# Tuning an antibody against a RelE/StbE toxin

The target is a RelE/StbE family addiction module toxin from Pseudomonadota.

Target sequence: MKLVWSRFALSDRDSIFSYIEAENPRAAVHVDEQIANAARRLLDFPDSGRPGRVAGTRELVIPRTSYVAAYLVDGDTVRILRVLHGAQMWPDEVTNDD

Starting antibody Fv, numbered sequentially along each chain: VH: QVQLLESGGKLVKPGGSLRLSCAASGFTFSSYPMIWIRQAPGKGLEWISYITGILGNTIYADSLMGRFTISRDNAKNSLYLQMNSLRTEDTAVYYCARMSIVFSSGGLPELITDHWGQGTLVTVSS VL: DIVMTQSPLSLPVTPGEPASISCRSSQSLLDPYVISLLEWYLQKPGQSPQLLIYLGSNRYSGVPDRFSGSGSGTDFTLKISRVEAEDAGVYYCMQSLDNPLTFGGGTKVEIK

Co-folded model of the target and the binder:
């Protein structure tokens, strides 16, 4: 099994880090470490996430955070698609116009 | 004004090494993912690598076979491409480019490539 | 890798006339979390590429409204309603659904 991060998931981690770092730099590091560690555990337990909101995907709750990793398993590869805040970045809640 | 300026392109012999630089100004450099793209003379465009803004996570085109390394120094507003074991096929204009986040109608953040540098020419020849 | 195929390869156009450029991907560019990950660029002679259209149909800031993008899935079109002399150059489509990012072969628009 190998772990692959999409550009979008890596950008999600960067945005999460930046958001938390504005208030608490140590917490930003810890949250990112939890995201990375949780994703690595999927190599041993690829089915540990729940069925995702999008058909064919799974979602892993990141322990002790409000974040969820959306992923899929493709042959011997675990692919991290997105890292989303469980309540905040829901598509139905995005504002229409700016 | 967003500005990206590549430098370091020159004539190099096959098997040699070269480091390219990209100087960024007019935006908060650490907030943006960056990519390298190249264009062989008279040819199309080829993506090389990607790096995230703050955490510095990287992705490479498999065709480069581990010969190139992308890096950034956010304190210097600079992006780098270290190129090793250069081949004649690596002859190209090398561009750095910035990626930005936009939102689709469905509301998820997406990455677009919105600004390109001027390019720097690398020639690999005996 | 996702192969991007552009047509035509060369497109001579009289100023004021419309132009249409086709881009086809070897697989759907629809993604469970992202829609129509296709961008259009113009590379004017001696210049670097500049972004025209993102997400298949959205005009980038400062791009004239004579440029429009359409299509989804595997088939995409860039249209210029009235070509101007400054529109000359090579147009590229690019997919950003999956790594590696891949570009079409380009369409050279020439002003007659």

All structures and binding outcomes here are model predictions, not measurements.

## 1. Heavy L55->N/G106->T/E110->V

Heavy L55, in CDR-H2, packs against target R13, D14 and F17. In CDR-H3, heavy G106 grazes target P91, and heavy E110 grazes target F8 and R82.

The modelled interaction gets weaker, so the starting design remains the baseline. Heavy V110 settles against target F8. Heavy N55 adds a hydrogen bond to target D14, but heavy T52 loses its own, and the packing on target R13 disappears. Trading nonpolar contact for no net hydrogen bond may be the cost.

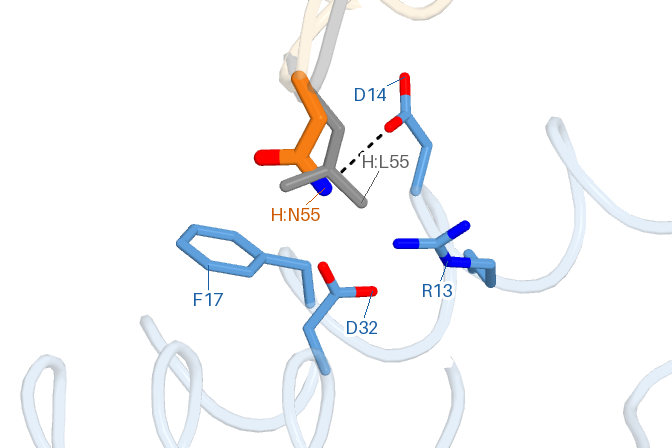
Heavy L55->N near target R13, D14 and F17, with the old side chain gray, the new one orange and target residues blue. In every panel, a dashed line is a polar contact in that particular model; only those that persist from model to model count as bonds in the text.

## 2. Light Y33->I/N99->S

Light Y33, in CDR-L1, rests on target V54 and R82. Light N99, in CDR-L3, hydrogen-bonds to target R7.

Predicted binding is about unchanged, and the baseline stays. Light S99 only brushes target R7, while light I33 finds target W90 and P91. Position 33 apparently tolerates another hydrophobic residue.

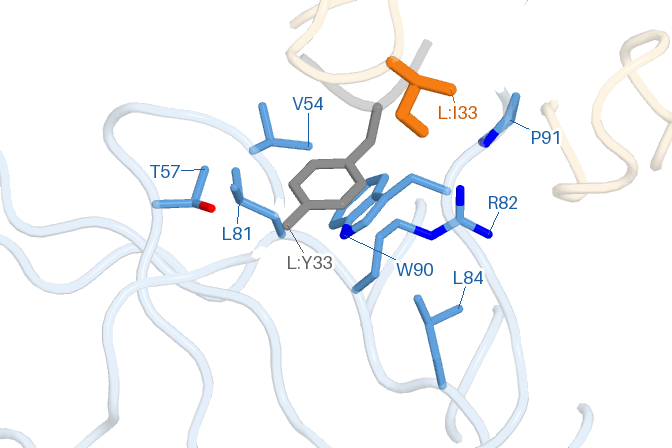
Light Y33->I amid target V54, R82, W90 and P91.

## 3. Heavy T52->R/heavy I54->S/light L101->R

Heavy T52 touches target L10 and hydrogen-bonds to target D14. Heavy I54 covers target D14, F17 and S18, and light L101 lies against target R7.

This variant is far less likely to bind, by the model, and is dropped. It has no reliable pose, so its contacts cannot be read. Crowding at heavy 52 and repulsion between light R101 and target R7 are both plausible.

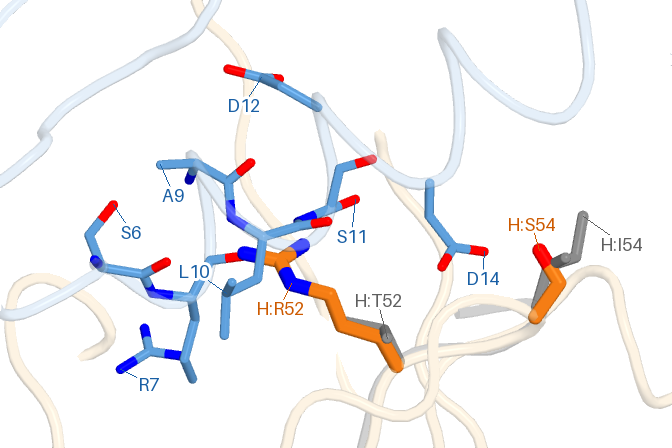
Heavy T52->R/I54->S laid onto the baseline pose, near target L10, S11 and D14.

## 4. Heavy I54->Y/light L37->W

Heavy I54 lies along the target helix at D14, F17 and S18, while light L37 contacts target F8.

The pair is computed to be strongly unfavorable and is discarded. Light W37 still meets target F8, but heavy Y54 misses target F17, and heavy Y50 slips off target L10. The larger rings may fit poorly.

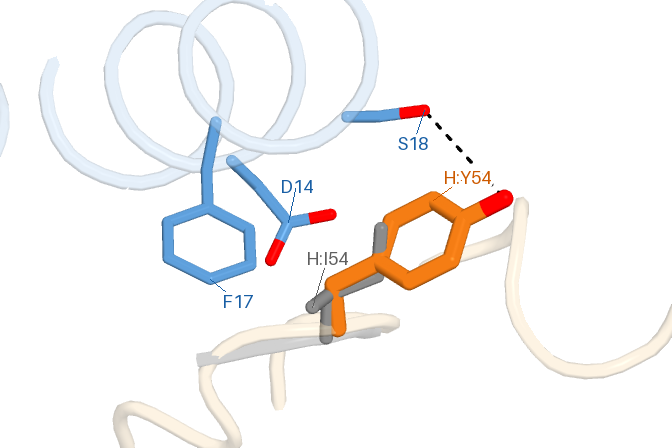
Heavy I54->Y beside target D14, F17 and S18.

## 5. Heavy Y50->N/G53->A

Heavy Y50 packs on target R7 and L10 and hydrogen-bonds to the R7 backbone. Heavy G53 only skims target D14.

The model finds binding less likely, and the baseline holds. The heavy A53 backbone bonds to target D14, but heavy N50 hardly reaches target R7. Asparagine is probably too small to replace the ring.

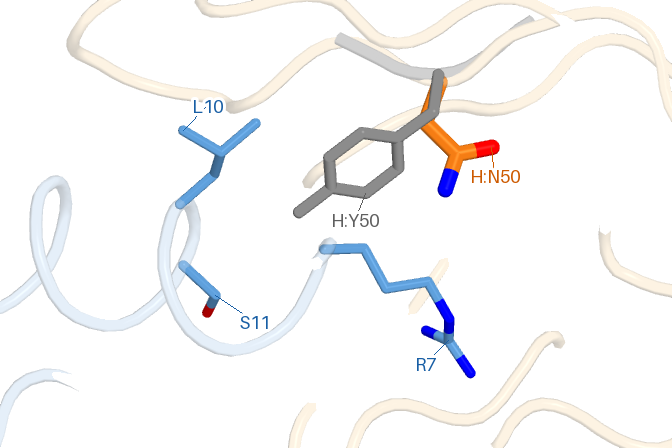
Heavy Y50->N near target R7, L10 and S11.

## 6. Heavy Y50->L/light L101->I

Both original residues press against target R7, and heavy Y50 also reaches target L10.

Again the modelled interaction weakens, and neither mutation is kept. Both replacements touch target R7, but heavy L50 lacks the tyrosine's hydrogen bond and its contact with target L10. Hydrophobicity alone may not suffice here.

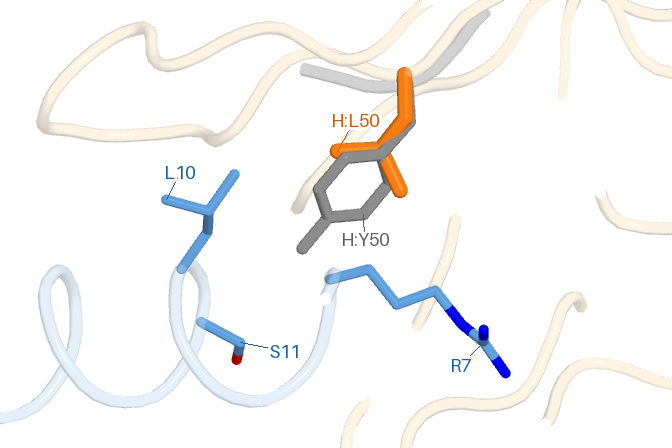
Heavy Y50->L near target R7, L10 and S11.

## 7. Heavy M99->E/light D98->L

Heavy M99, in CDR-H3, barely reaches target R7. Light D98, in CDR-L3, has only glancing contact with target R7 and R79.

The change is computed to be favorable and becomes the baseline. Heavy E99 forms a salt bridge with target R7, and light L98 packs against target R79. Although light N99 loses its bond to target R7, two marginal positions now engage, and either could account for the gain.

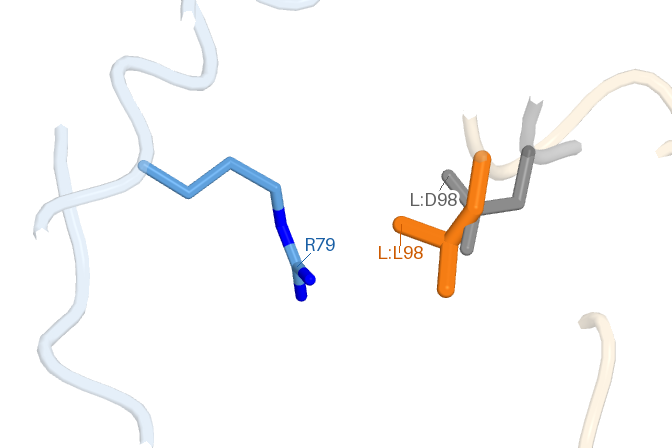
Light D98->L beside target R79.

## 8. Heavy L111->V/light L98->F

Heavy L111, in CDR-H3, spans target R7, F8 and S11. Light L98 leans on target R79.

The modelled interaction gets much weaker, so both leucines stay. Light F98 still meets target R79, but heavy V111 retains only target F8. Shortening that side chain may leave a gap.

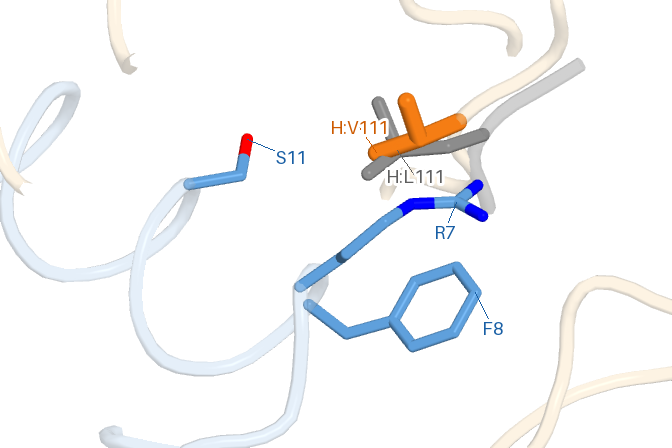
Heavy L111->V near target R7, F8 and S11.

## 9. Heavy I54->V/heavy E99->D/light S96->A

Heavy I54 contacts target D14, F17 and S18. Heavy E99 pairs with target R7, which also bonds to the light S96 backbone.

These mutations are computed to be unfavorable and are set aside. The salt bridge and light 96 backbone bond survive, but heavy V54 loses target S18. Target R7 also loses its bond to heavy Y50 and its contact with heavy I59, perhaps because the shorter aspartate repositions it.

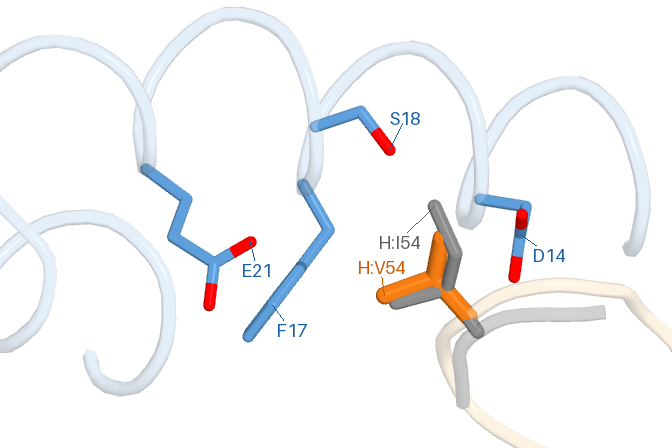
Heavy I54->V beside target D14, F17 and S18.

## 10. Heavy G53->Y/light Y33->D

In this baseline, the heavy G53 backbone bonds to target D14, and light Y33 packs on target V54, L81 and R82.

By the model, the variant is much less likely to bind, and it is rejected. Heavy Y53 adds packing on target D14, but light D33 makes no stable contact. A small charged group seems ill suited to this largely nonpolar patch.

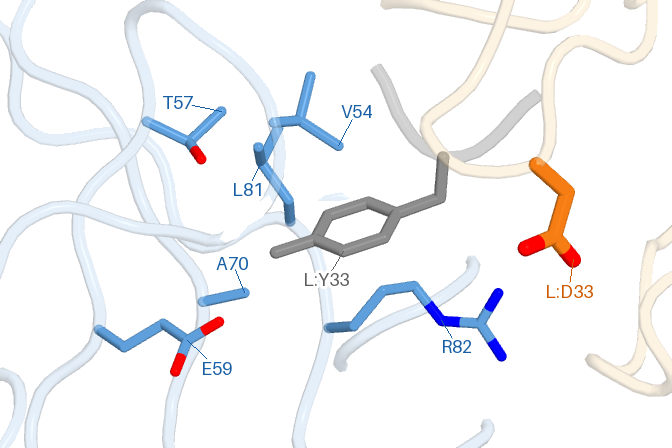
Light Y33->D near target V54, L81 and R82.

## 11. Light Y33->K/L101->I

Light Y33 covers the same patch, and light L101 flanks target R7.

The modelled interaction weakens sharply, leaving the baseline in place. Light I101 keeps its contact, but light K33 finds no lasting partner, and heavy G53 loses its bond to target D14. Both charges have now disengaged at light 33, suggesting a need for hydrophobic packing.

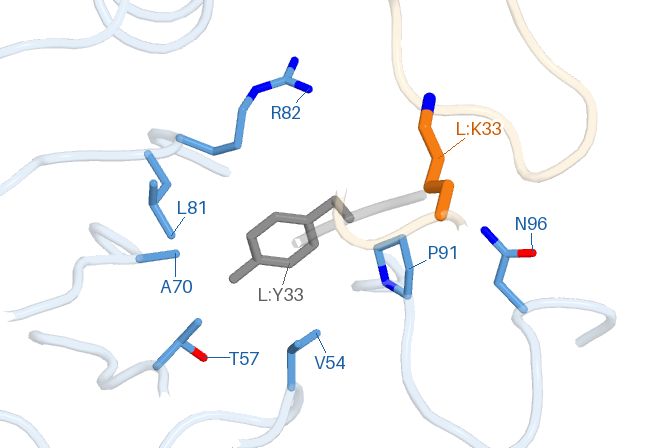
Light Y33->K near target V54, L81 and R82.

## 12. Heavy L55->K/heavy I101->Q/light N99->Y

Heavy L55 packs on target R13, D14 and F17. Heavy I101 grazes target S11, and light N99 grazes target W5, S6 and R7.

The combination is computed to be highly unfavorable and is not kept. Heavy K55 gains a salt bridge with target D32 but leaves target R13, while heavy Q101 stays peripheral. Light Y99 packs on target R7 as heavy I59 and light L101 lose it, so the new ring may disrupt that pocket.

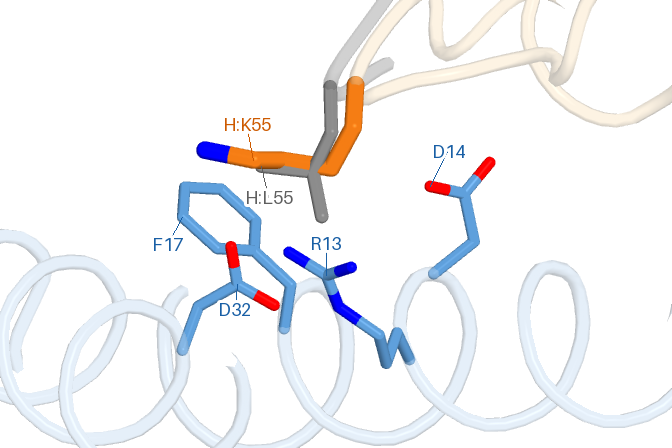
Heavy L55->K among target R13, D14, F17 and D32.

## 13. Heavy T52->S/heavy E110->Y/light Y33->F

Heavy T52 contacts target L10 and D14, and heavy E110 skims target F8 and R82. Light Y33 sits on target V54, L81 and R82.

The modelled interaction gets stronger, making this the new baseline. Heavy S52 preserves the hydrogen bond to target D14, heavy Y110 packs on target F8, and light F33 shifts to target R53 and M89. Heavy Y50 also regains target L10. Better nonpolar packing is a likely cause, though no mutation is tested alone.

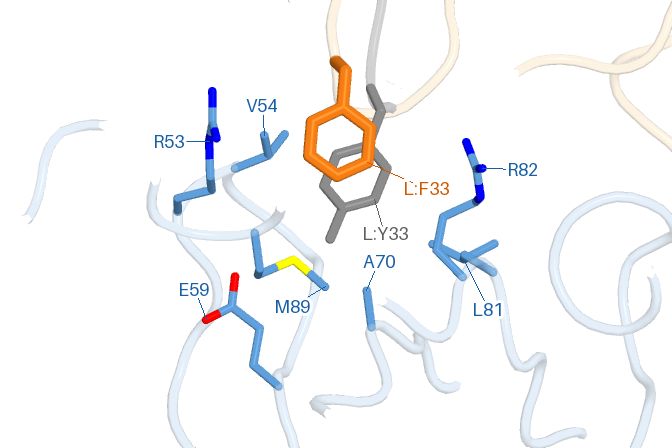
Light Y33->F among target R53, V54, R82 and M89.

## 14. Heavy S52->Y/P109->E

Heavy S52 hydrogen-bonds to target D14. Heavy P109 rests on target L84, and its backbone bonds to target R82.

Binding becomes far less likely, by the model, and the baseline stands. Heavy Y52 turns to target R7, L10 and S11, giving up the D14 bond. Heavy E109 keeps its backbone bond but leaves target L84 and sits near target D12, where like charges probably repel.

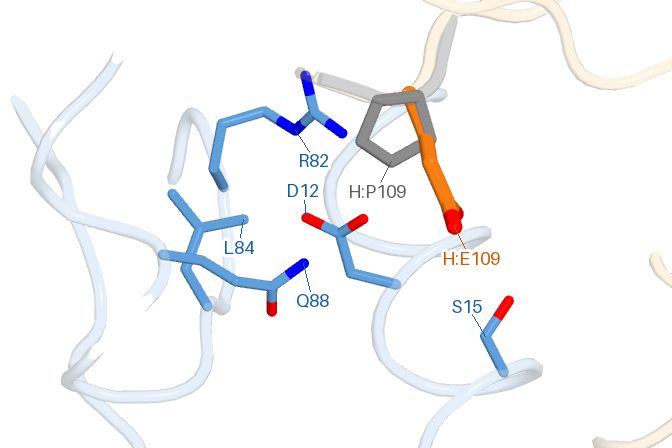
Heavy P109->E near target D12, R82 and L84.

## 15. Heavy Y50->F/light L98->I

Heavy Y50 packs on target R7 and L10, with a hydrogen bond to the R7 backbone. Light L98 contacts target R79.

The pair is computed to be roughly neutral and is not adopted. Light I98 loosens its hold on target R79. Heavy F50 loses the hydrogen bond but keeps both packing contacts. Alongside variants 5 and 6, this suggests the ring matters more than its hydroxyl.

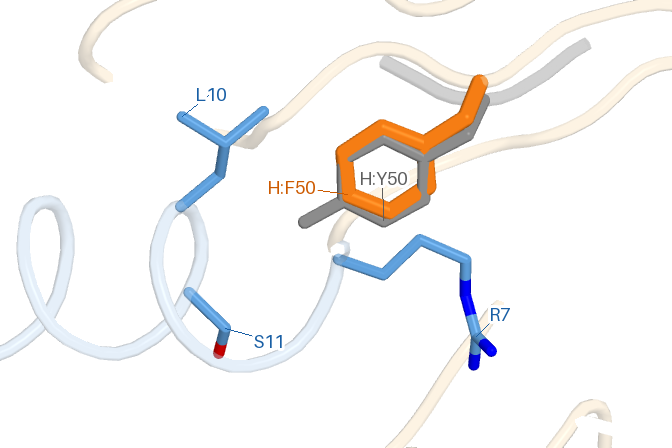
Heavy Y50->F near target R7, L10 and S11.

## 16. Light P32->I/N99->E

Light P32, in CDR-L1, touches target V54, T57 and L81. Light N99 only brushes target W5 and R7.

The variant is more likely to bind, by the model, and takes over as the baseline. Light I32 packs on target R53 and V54 and forms a backbone hydrogen bond to R53, perhaps because replacing proline frees the loop. Light E99 packs on target S6 and R7 and bonds to the R7 backbone. Its negative charge may also suit that arginine.

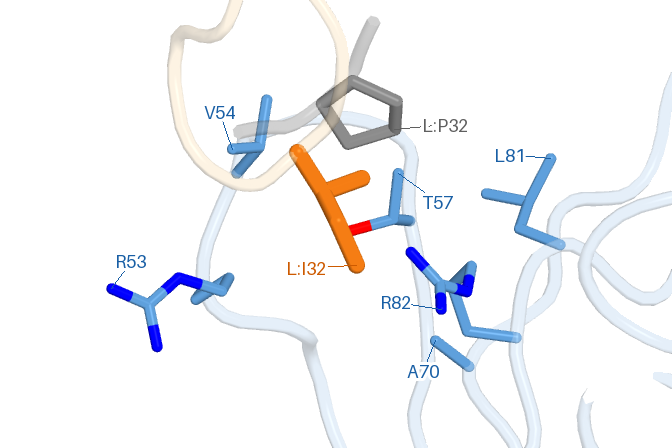
Light P32->I among target R53, V54, T57 and L81.

## 17. Heavy I54->T/heavy L111->F/light L101->K

Heavy I54 contacts target D14 and F17. Heavy L111 spans target R7, F8 and S11, and light L101 borders target R7.

The modelled interaction gets weaker, and the baseline is retained. Heavy T54 keeps its contacts, but heavy F111 packs only on target S11. Light K101 places a positive charge beside target R7, a likely penalty that echoes variant 3.

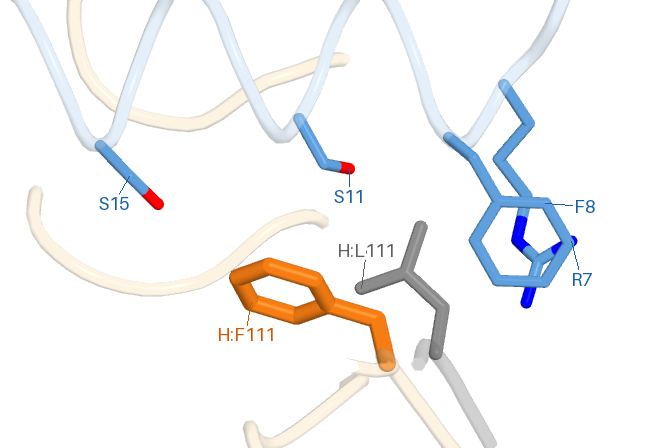
Heavy L111->F near target R7, F8 and S11.

## 18. Heavy I101->L/L111->D

Heavy I101 skims target S11 and S15. Heavy L111 packs on target R7, F8 and S11, with a backbone bond to R7.

The model sees little difference, so the baseline stays. Heavy L101 remains marginal. Heavy D111 keeps the backbone bond and the contact with target F8, and adds a hydrogen bond to target S11. That bond may offset the lost packing, which valine could not do.

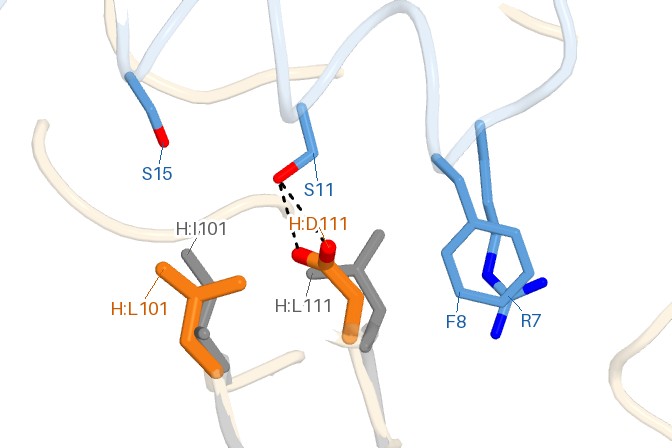
Heavy I101->L/L111->D near target R7, F8, S11 and S15.

## The resulting design

Variant 16 is the best overall, carrying heavy T52->S/M99->E/E110->Y and light P32->I/Y33->F/D98->L/N99->E. It is far more likely to bind than the starting design, by the model, and its interface is predicted with confidence.

Its sequence is: VH: QVQLLESGGKLVKPGGSLRLSCAASGFTFSSYPMIWIRQAPGKGLEWISYISGILGNTIYADSLMGRFTISRDNAKNSLYLQMNSLRTEDTAVYYCARESIVFSSGGLPYLITDHWGQGTLVTVSS VL: DIVMTQSPLSLPVTPGEPASISCRSSQSLLDIFVISLLEWYLQKPGQSPQLLIYLGSNRYSGVPDRFSGSGSGTDFTLKISRVEAEDAGVYYCMQSLLEPLTFGGGTKVEIK

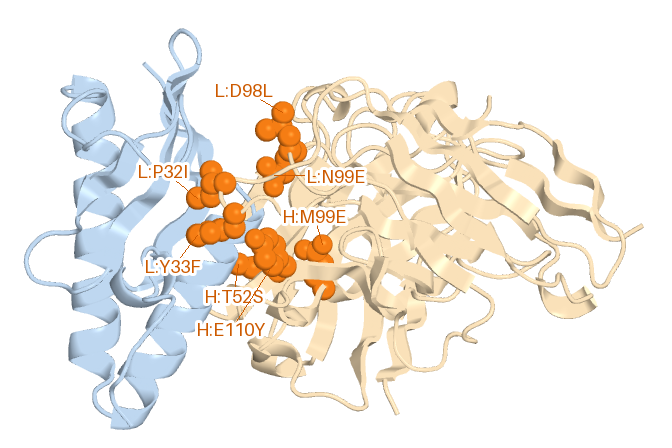
The final complex, with the target pale blue, the antibody pale orange and side chains that differ from the start as orange spheres.

## What this target wants

Because mutations came in groups, each preference is an inference. The predictions favor surrounding target R7 with an aromatic ring at heavy 50, leucine at light 101, and glutamates at heavy 99 and light 99. Target D14 takes hydrogen bonds from a small hydroxyl side chain at heavy 52 and the backbone of heavy 53 to 55, while heavy I54 and L55 cover target F17.

Elsewhere, the model favors mostly nonpolar packing: heavy Y110, heavy L111 and light L37 on target F8, heavy P109 on target L84, light L98 on target R79, and light I32 and F33 around target R53. Aspartate is also tolerated at heavy 111.

The predictions argue against positive charge at light 101, either charge at light 33, an acid at heavy 109 near target D12, and bulky residues at heavy 52.